# Shaping a minibinder against a Burkholderia acetyltransferase

The target is a GNAT-family acetyltransferase from Burkholderia. The site spans several strands, short helical stretches and the loops around them, mixing hydrophobic side chains with arginines and exposed backbone.

Target sequence: MLVHQQSYSIVTVPVASVLPLRARILLDGDENASRFPCDDHDATLHLAARTSDGIVAVATICRQPFREFPPDGAWRLRGVAVEPLMQGHGVGTRLMHACIEHAQRQDARVVWCTARDSARGFYTALGFATSGTPLAIAARPDMVFHEMHLLLPGRA

Starting binder, 66 residues in three helices: SDDDDEFRRAFDELMDLAEEALRKAERRGDREEADYIRQLMRELRAAGNVPEVERVLLKFIRNLFT

Modelled complex:
Amino acid sequence: MLVHQQSYSIVTVPVASVLPLRARILLDGDENASRFPCDDHDATLHLAARTSDGIVAVATICRQPFREFPPDGAWRLRGVAVEPLMQGHGVGTRLMHACIEHAQRQDARVVWCTARDSARGFYTALGFATSGTPLAIAARPDMVFHEMHLLLPGRA
Amino acid sequence: SDDDDEFRRAFDELMDLAEEALRKAERRGDREEADYIRQLMRELRAAGNVPEVERVLLKFIRNLFT
Repeated sequence: MLVHQQSYSIVTVPVASVLPLRARILLDGDENASRFPCDDHDATLHLAARTSDGIVAVATICRQPFREFPPDGAWRLRGVAVEPLMQGHGVGTRLMHACIEHAQRQDARVVWCTARDSARGFYTALGFATSGTPLAIAARPDMVFHEMHLLLPGRA
Repeated sequence: SDDDDEFRRAFDELMDLAEEALRKAERRGDREEADYIRQLMRELRAAGNVPEVERVLLKFIRNLFT
């Protein structure tokens, strides 16, 4: 467990590299359904935490409109998946900071996500705030989601 | 019957959710999201039973909430 923290780096990867973990953690293993429309956009960035044993966390940040923000200034964080055996928030936190830094370099005004209820605390600790009431679907009352956002200062 | 009632409720709920999501995407100018939601609505219209509606529901959840 501690070896993973000591021997990983945050790297930019092609979309193909994020799909297996995205599918396993988020999509019940369905790699065929794990691509997002934004995955191949020029501005999209895919990041991974890579160890000698392989990739242990992935995230994607892409331009996608959010509420009344100008479309060019809104960036969505999605496909965030971390191996269950990775402990704490260190790997995930580093990965999120790298995604946010990318958006900042692109002059983003807001980074947003839709977080499962179990992940709300993680995003709150990163400074995200909820963007309204929780999202629930009567057909799946066991699933509650929170639209969340992080406002970014303009670049100097 | 109970099966017919269950299908109708699931279909109507998902269609309502999809229509609301489509309106929001259009207001924000998110053409890709709007196109994808329209595709899911076409799949939903082709669904003939609860399991097929649930498959579309899972795609809808995946797109909007992951």

All structures and binding effects here are computed, and none has been tested experimentally. Each candidate is compared with the parent, the best design so far. Mutations are always in the binder, and the residues they contact belong to the target.

## Helix 1 and the following loop

The first candidate combines Leu17Trp, Arg28Pro, Asp30Val and Leu64Val, and predicted affinity falls. Position 17 leaves target Ile137 for Thr133, Pro134 and Leu135. Pro28 keeps little of the arginine's contact with target residues 65 to 67, and Val30 cannot hydrogen-bond to Gln64 as the aspartate does. The whole pose shifts, so no single cause stands out.

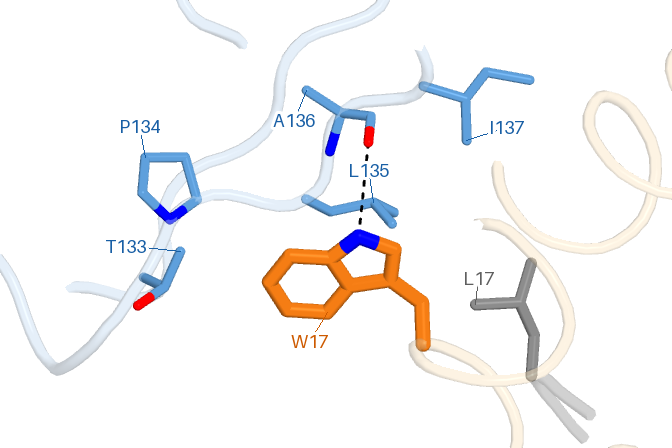
Leu17Trp near target Thr133 to Ile137, with the old side chain gray, the new one orange and target residues blue. The close-ups each come from a single predicted structure, whose polar contacts are dashed; the discussion ignores those that don't recur across predictions.

## Helix 3 and the C-terminus

With Arg62Phe alone, the modelled interface improves. The arginine, on helix 3, touches target Leu27 and Ala33, whereas the phenylalanine nestles among Arg22, Leu26, Leu27, Ser34 and Phe36. A nonpolar ring probably suits this largely hydrophobic pocket better than a charge does. This candidate becomes the parent.

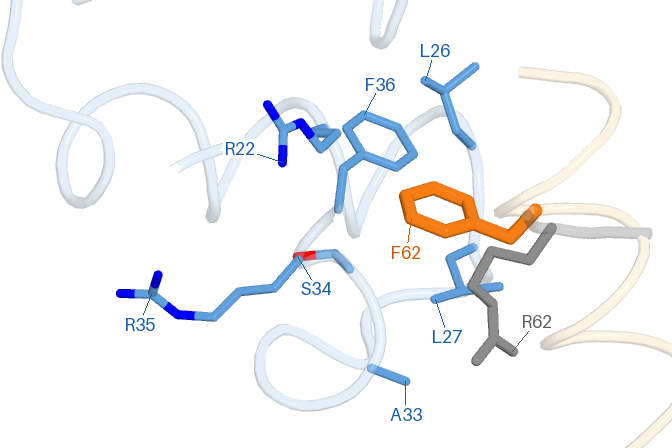
Arg62Phe among target Arg22, Leu26, Leu27 and Phe36.

Phe62Tyr together with Leu64Val ranks worse. Tyr62 hydrogen-bonds to the backbone of target Leu26 but loses Arg22, Ser34 and Phe36, while position 64 keeps its backbone bond to Arg76. One new hydrogen bond may not repay the lost packing, though the valine could also contribute.

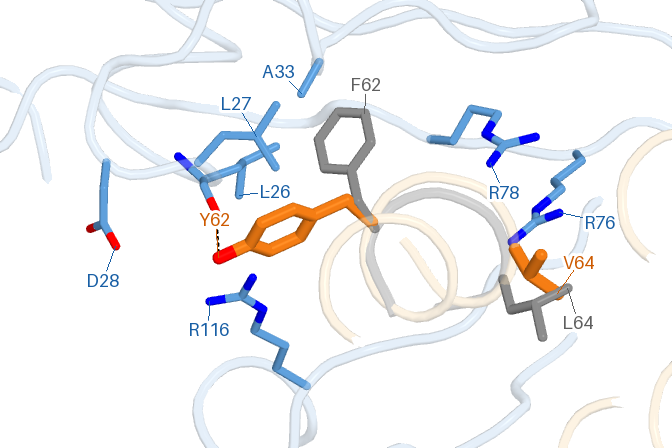
Phe62Tyr and Leu64Val with target Leu26, Leu27 and Arg76.

A candidate carrying Glu6Leu, Glu32Asp, Phe65Asn and Thr66Met is predicted to bind worse. Binder Phe65 lies against target Thr114, Leu135, Ile137 and Phe145; the small, polar asparagine retains only Phe145, a plausible cost. Asp32 also loses target Pro37. Position 66 only grazes the target with either side chain, and position 6 has no stable partner.

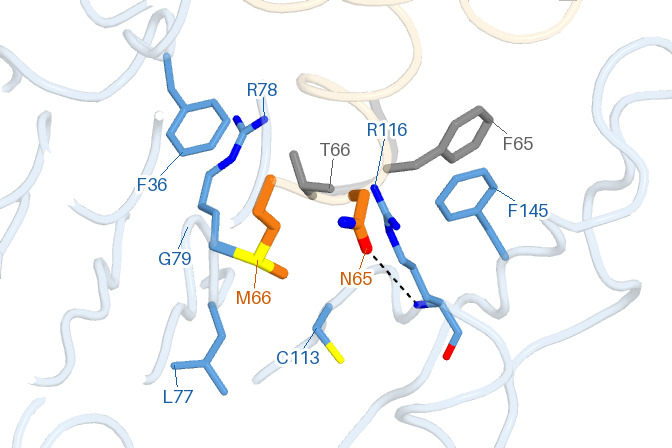
Thr66Met and Phe65Asn near target Arg78, Gly79 and Phe145.

When Phe65Leu accompanies Thr66Met, predicted affinity rises. Leu65 gives up target Ile137 but keeps Thr114, Leu135 and Phe145. Met66 now rests against Leu26 and Phe145 and forms a backbone-to-backbone hydrogen bond with Gly79. Since methionine is not seated this way in the previous candidate, its fit may depend on its neighbour. Both mutations pass into the new parent.

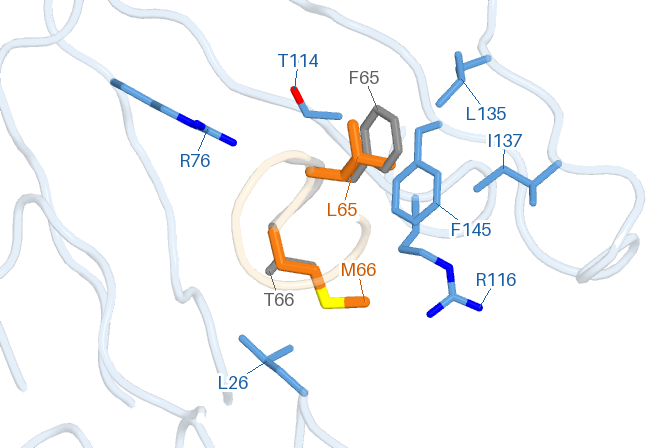
Thr66Met and Phe65Leu with target Leu26, Thr114, Leu135 and Phe145.

## The flanks of the interface

Leu17Ala with Asp30Val ranks far worse. Alanine is too short to cover target Leu135 and Ile137 as leucine does, and Val30 loses both Gln64 and Pro65. Binder Glu13 and Arg28 also lose hydrogen bonds to target backbone, suggesting that the disturbance spreads along helix 1.

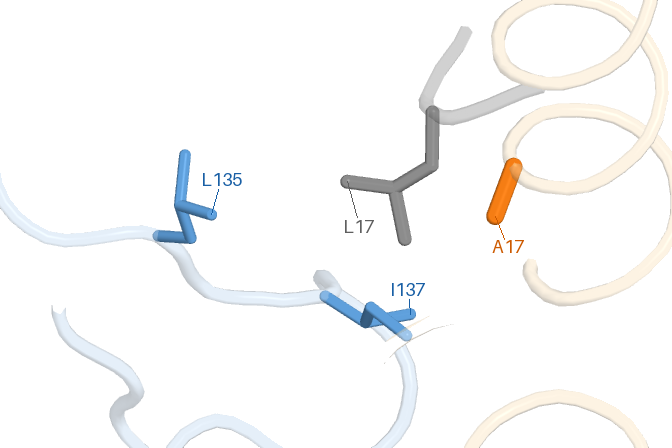
Leu17Ala beside target Leu135 and Ile137.

Next comes Glu32Asp by itself, and predicted affinity decreases. On helix 2, the glutamate touches target Pro37 and hydrogen-bonds to His41; aspartate holds neither steadily here. The charge is unchanged, so the reach provided by one extra methylene probably matters.

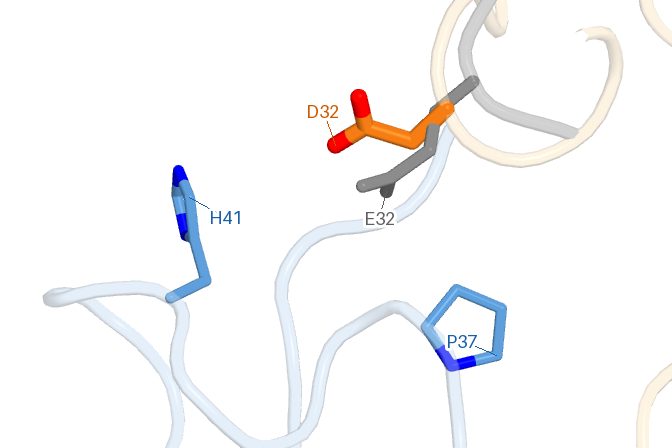
Glu32Asp near target Pro37 and His41.

Lys59Met leaves the ranking about where it is. The lysine on helix 3 has no steady partner, while methionine reaches target Ala33. An added contact need not bring a predicted gain, and the parent keeps Lys59.

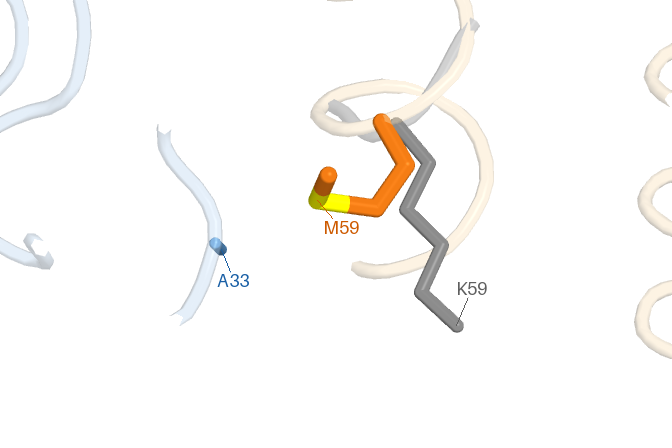
Lys59Met beside target Ala33.

## The hydrophobic surfaces

With Arg9Ala and Leu65Phe, the modelled interface deteriorates. Position 9 has no stable contact either way, and Phe65 meets the same target residues as leucine: Thr114, Leu135 and Phe145. Elsewhere, binder Leu17 loses Leu135 and binder Glu33 loses its bond to Gln64. The larger ring may unsettle nearby packing, although it is not tested alone.

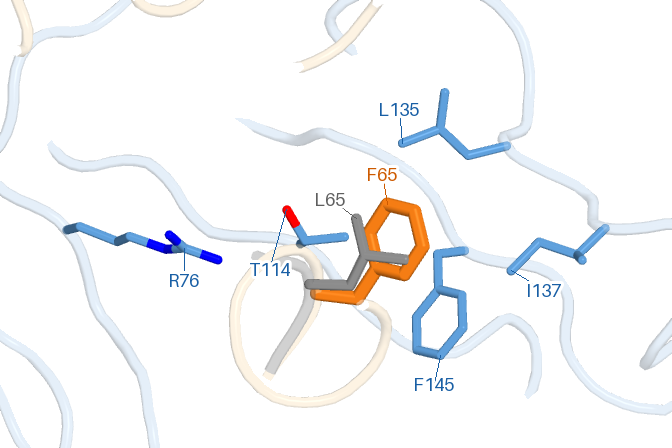
Leu65Phe against target Thr114, Leu135 and Phe145.

The pair Leu57Ala and Phe62His is predicted to bind worse. Ala57, on helix 3, only brushes target Ile137, which the leucine covers. His62 keeps Leu27 but loses Arg22, Ser34 and Phe36. Both mutations remove hydrophobic surface, so either could be responsible.

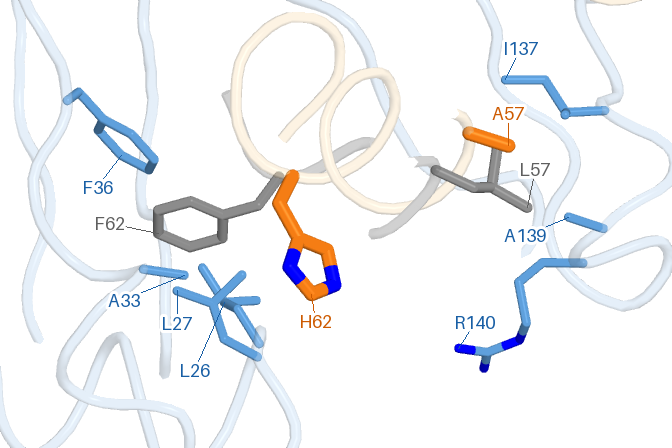
Phe62His and Leu57Ala with target Leu27, Phe36 and Ile137.

Combining Leu17Glu, Leu57Phe, Phe62His and Met66Lys gives a candidate that ranks far worse. No reliable binding arrangement emerges, so its contacts cannot be read. Charges replace two side chains that lie on hydrophobic target residues in the parent, which is one likely difficulty.

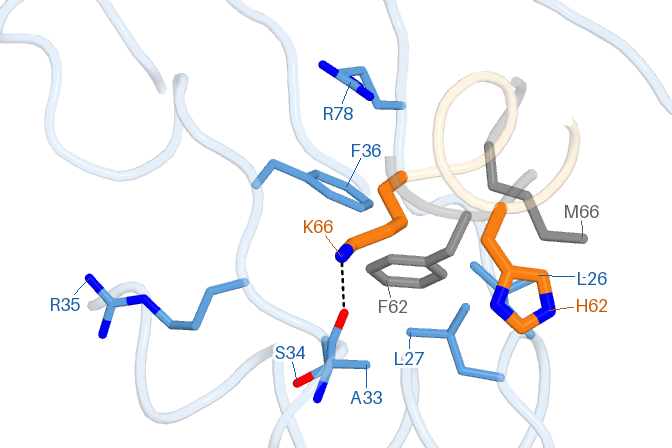
Met66Lys and Phe62His with target Leu26, Leu27, Phe36 and Arg78.

For Leu17Phe alone, predicted affinity falls. The ring keeps target Ile137 but loses Leu135, and binder Leu65 loses Leu135 too. Hydrophobicity is evidently not enough here; leucine's branched shape seems to fit better.

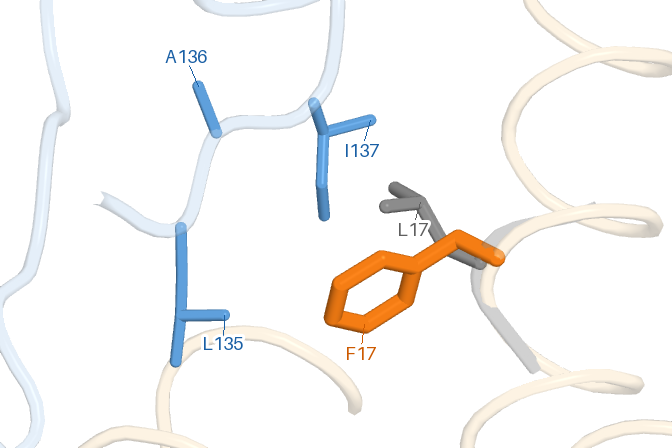
Leu17Phe beside target Leu135, Ala136 and Ile137.

Phe62Tyr, now with Asn63Leu, ranks worse than the parent. The tyrosine retains target Leu27, Ser34 and Phe36 and hydrogen-bonds to the Ser34 backbone, but loses Arg22. Position 63 keeps its backbone bond to Arg78. The hydroxyl may alter how the ring sits, though the leucine's effect cannot be separated.

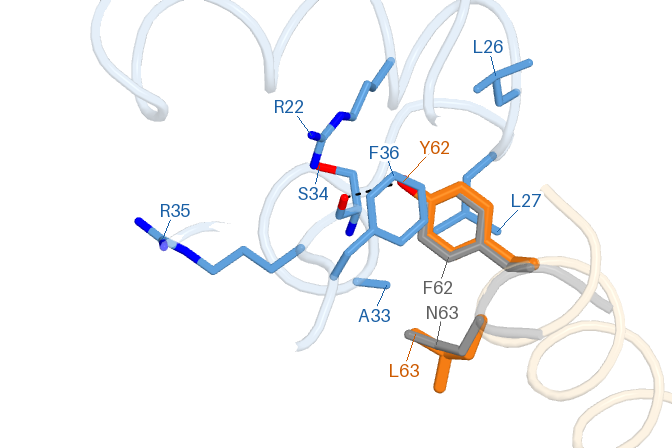
Phe62Tyr and Asn63Leu near target Arg22, Leu27, Ser34 and Phe36.

The single mutation Leu65Tyr lowers predicted affinity. Its target partners remain Thr114, Leu135 and Phe145, but binder Leu17 loses Leu135 and binder Arg28 loses its bond to the Pro65 backbone. The first loss also occurs with Phe65, suggesting that rings here disturb their neighbours.

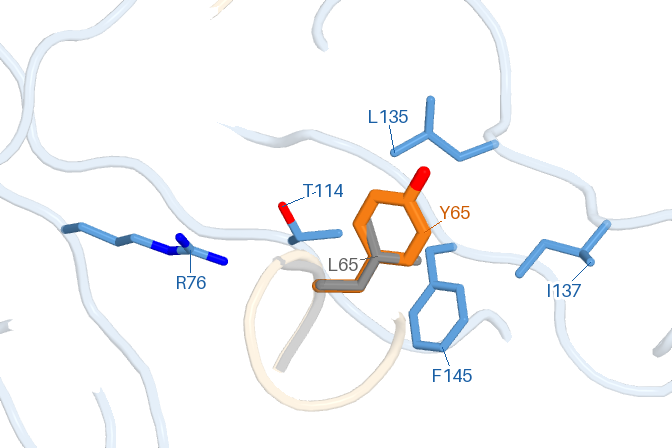
Leu65Tyr against target Thr114, Leu135 and Phe145.

Leu17Phe paired with Phe62Trp is predicted to bind worse. Trp62 keeps the phenylalanine's partners, adds target Leu26, and hydrogen-bonds to Ala33, Arg35 and Arg78. However, binder Met66 loses its bond to Gly79, and positions 17 and 65 again lose Leu135. Because Leu17Phe is unfavorable alone, the tryptophan's own effect remains uncertain.

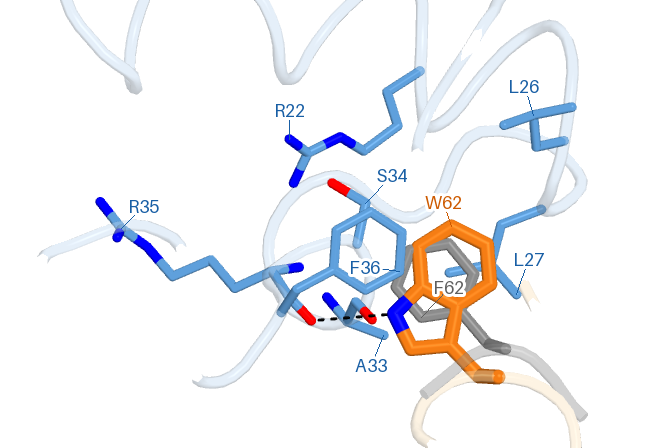
Phe62Trp among target Arg22, Leu26, Ala33, Arg35 and Phe36.

## Backbone contacts and surrounding loops

With Glu13Phe, Leu58Gln, Leu64Asp and Met66Val, predicted affinity drops sharply. The model cannot place this binder with confidence. In the parent, Glu13 hydrogen-bonds to the backbone of target Ala138 and Ala139, which a phenylalanine side chain cannot do, and Met66 has a reach that valine lacks. Leu58 only skims Arg140, and Leu64 bonds to Arg76 through backbone. The cause remains unresolved.

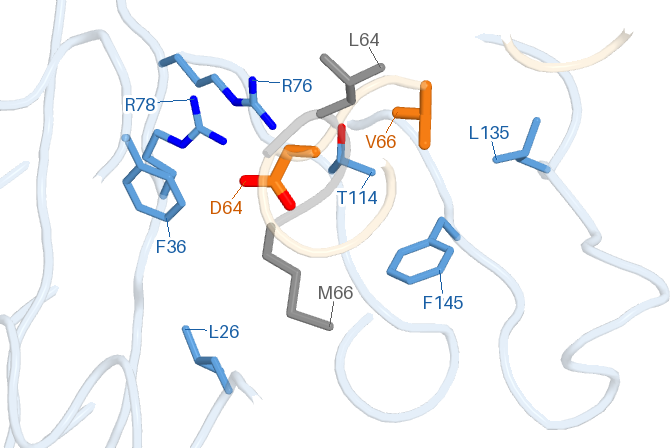
Met66Val and Leu64Asp laid onto the parent's pose, near target Leu26, Arg76 and Phe145.

Leu57Trp with Asn63Gln ranks about level with the parent, and neither is kept. Trp57 adds target Ala139 to its Ile137 contact. The longer Gln63 hydrogen-bonds to the Arg35 backbone while keeping the bond to Arg78. Meanwhile binder Leu17 loses both Leu135 and Ile137, so gains and losses may cancel.

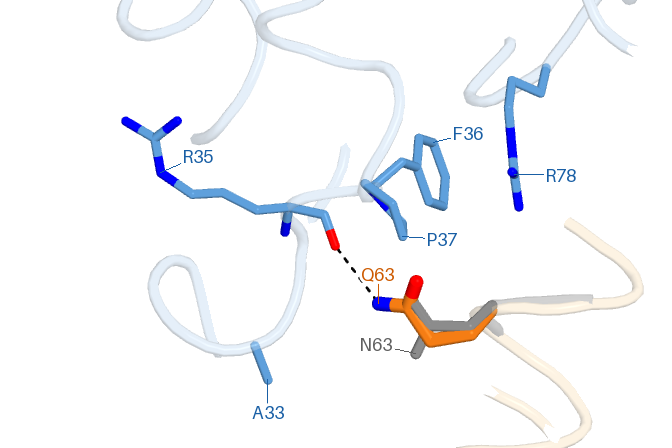
Asn63Gln near target Arg35 and Arg78.

A candidate brings together Ala10Glu, Arg28Tyr, Glu33Thr and Asn63Gln, and predicted affinity increases. Glu10 touches target Ala139, where alanine has no steady partner. Tyr28 trades a hydrogen bond to the Pro65 backbone for broader contact with Pro65, Phe66 and Arg67, and removes a positive charge beside that arginine. Thr33 preserves the bond to Gln64, and Gln63 again reaches Arg35. Binder Lys24 also gains a salt bridge to Glu147. All four mutations are kept, though none can be credited individually.

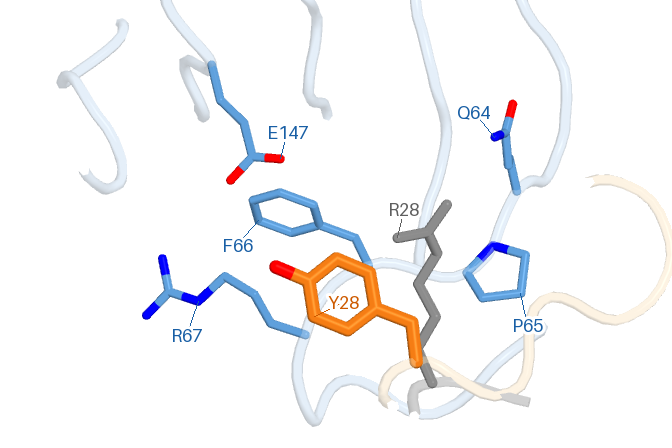
Arg28Tyr alongside target Pro65, Phe66 and Arg67.

## What the target asks of a binder

That candidate is the best overall, ranking far better than the start with a confidently predicted interface. It carries Ala10Glu, Arg28Tyr, Glu33Thr, Arg62Phe, Asn63Gln, Phe65Leu and Thr66Met.

Final sequence: SDDDDEFRREFDELMDLAEEALRKAERYGDRETADYIRQLMRELRAAGNVPEVERVLLKFIFQLLM

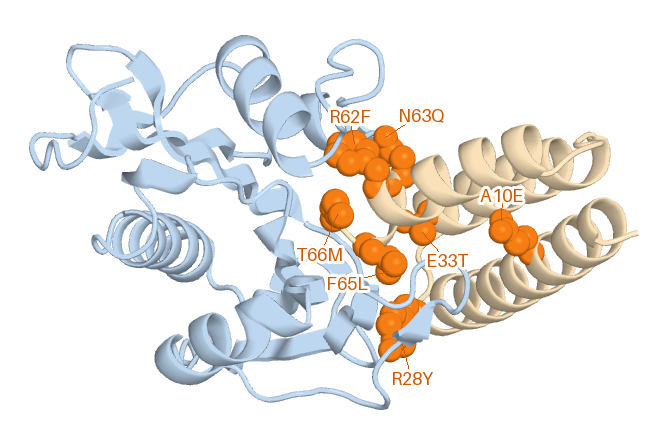
The final complex, with the target pale blue, the binder pale orange and side chains that differ from the start as orange spheres.

The predictions favor a hydrophobic centre built from well-fitting shapes. Binder Phe62 fills the pocket around target Leu26, Leu27 and Phe36, and Met66 spans Leu26 and Phe145. Leucines at 17, 57 and 65, with Ile61, cover the surface formed by target Leu135, Ile137 and Phe145. The backbone of binder residues 63, 64 and 66 bonds to target Arg78, Arg76 and Gly79.

Around this centre, the favored design uses polar side chains of suitable reach: Glu13 to the target's Ala138 and Ala139 backbone, Asp30 and Thr33 to Gln64, Glu32 to His41, and Gln63 to the Arg35 backbone. Binder Lys24 and Glu54 pair with target Glu147 and Arg140, while Tyr28 lies along the Pro65 loop.

The clearest things to avoid, according to single mutations, are arginine at 62, phenylalanine at 17, tyrosine at 65 and shortening Glu32. Combined mutations also argue, less directly, against shrinking the hydrophobic side chains or making them polar. Above all, the predictions favor side chains that fit while leaving their neighbours' contacts intact.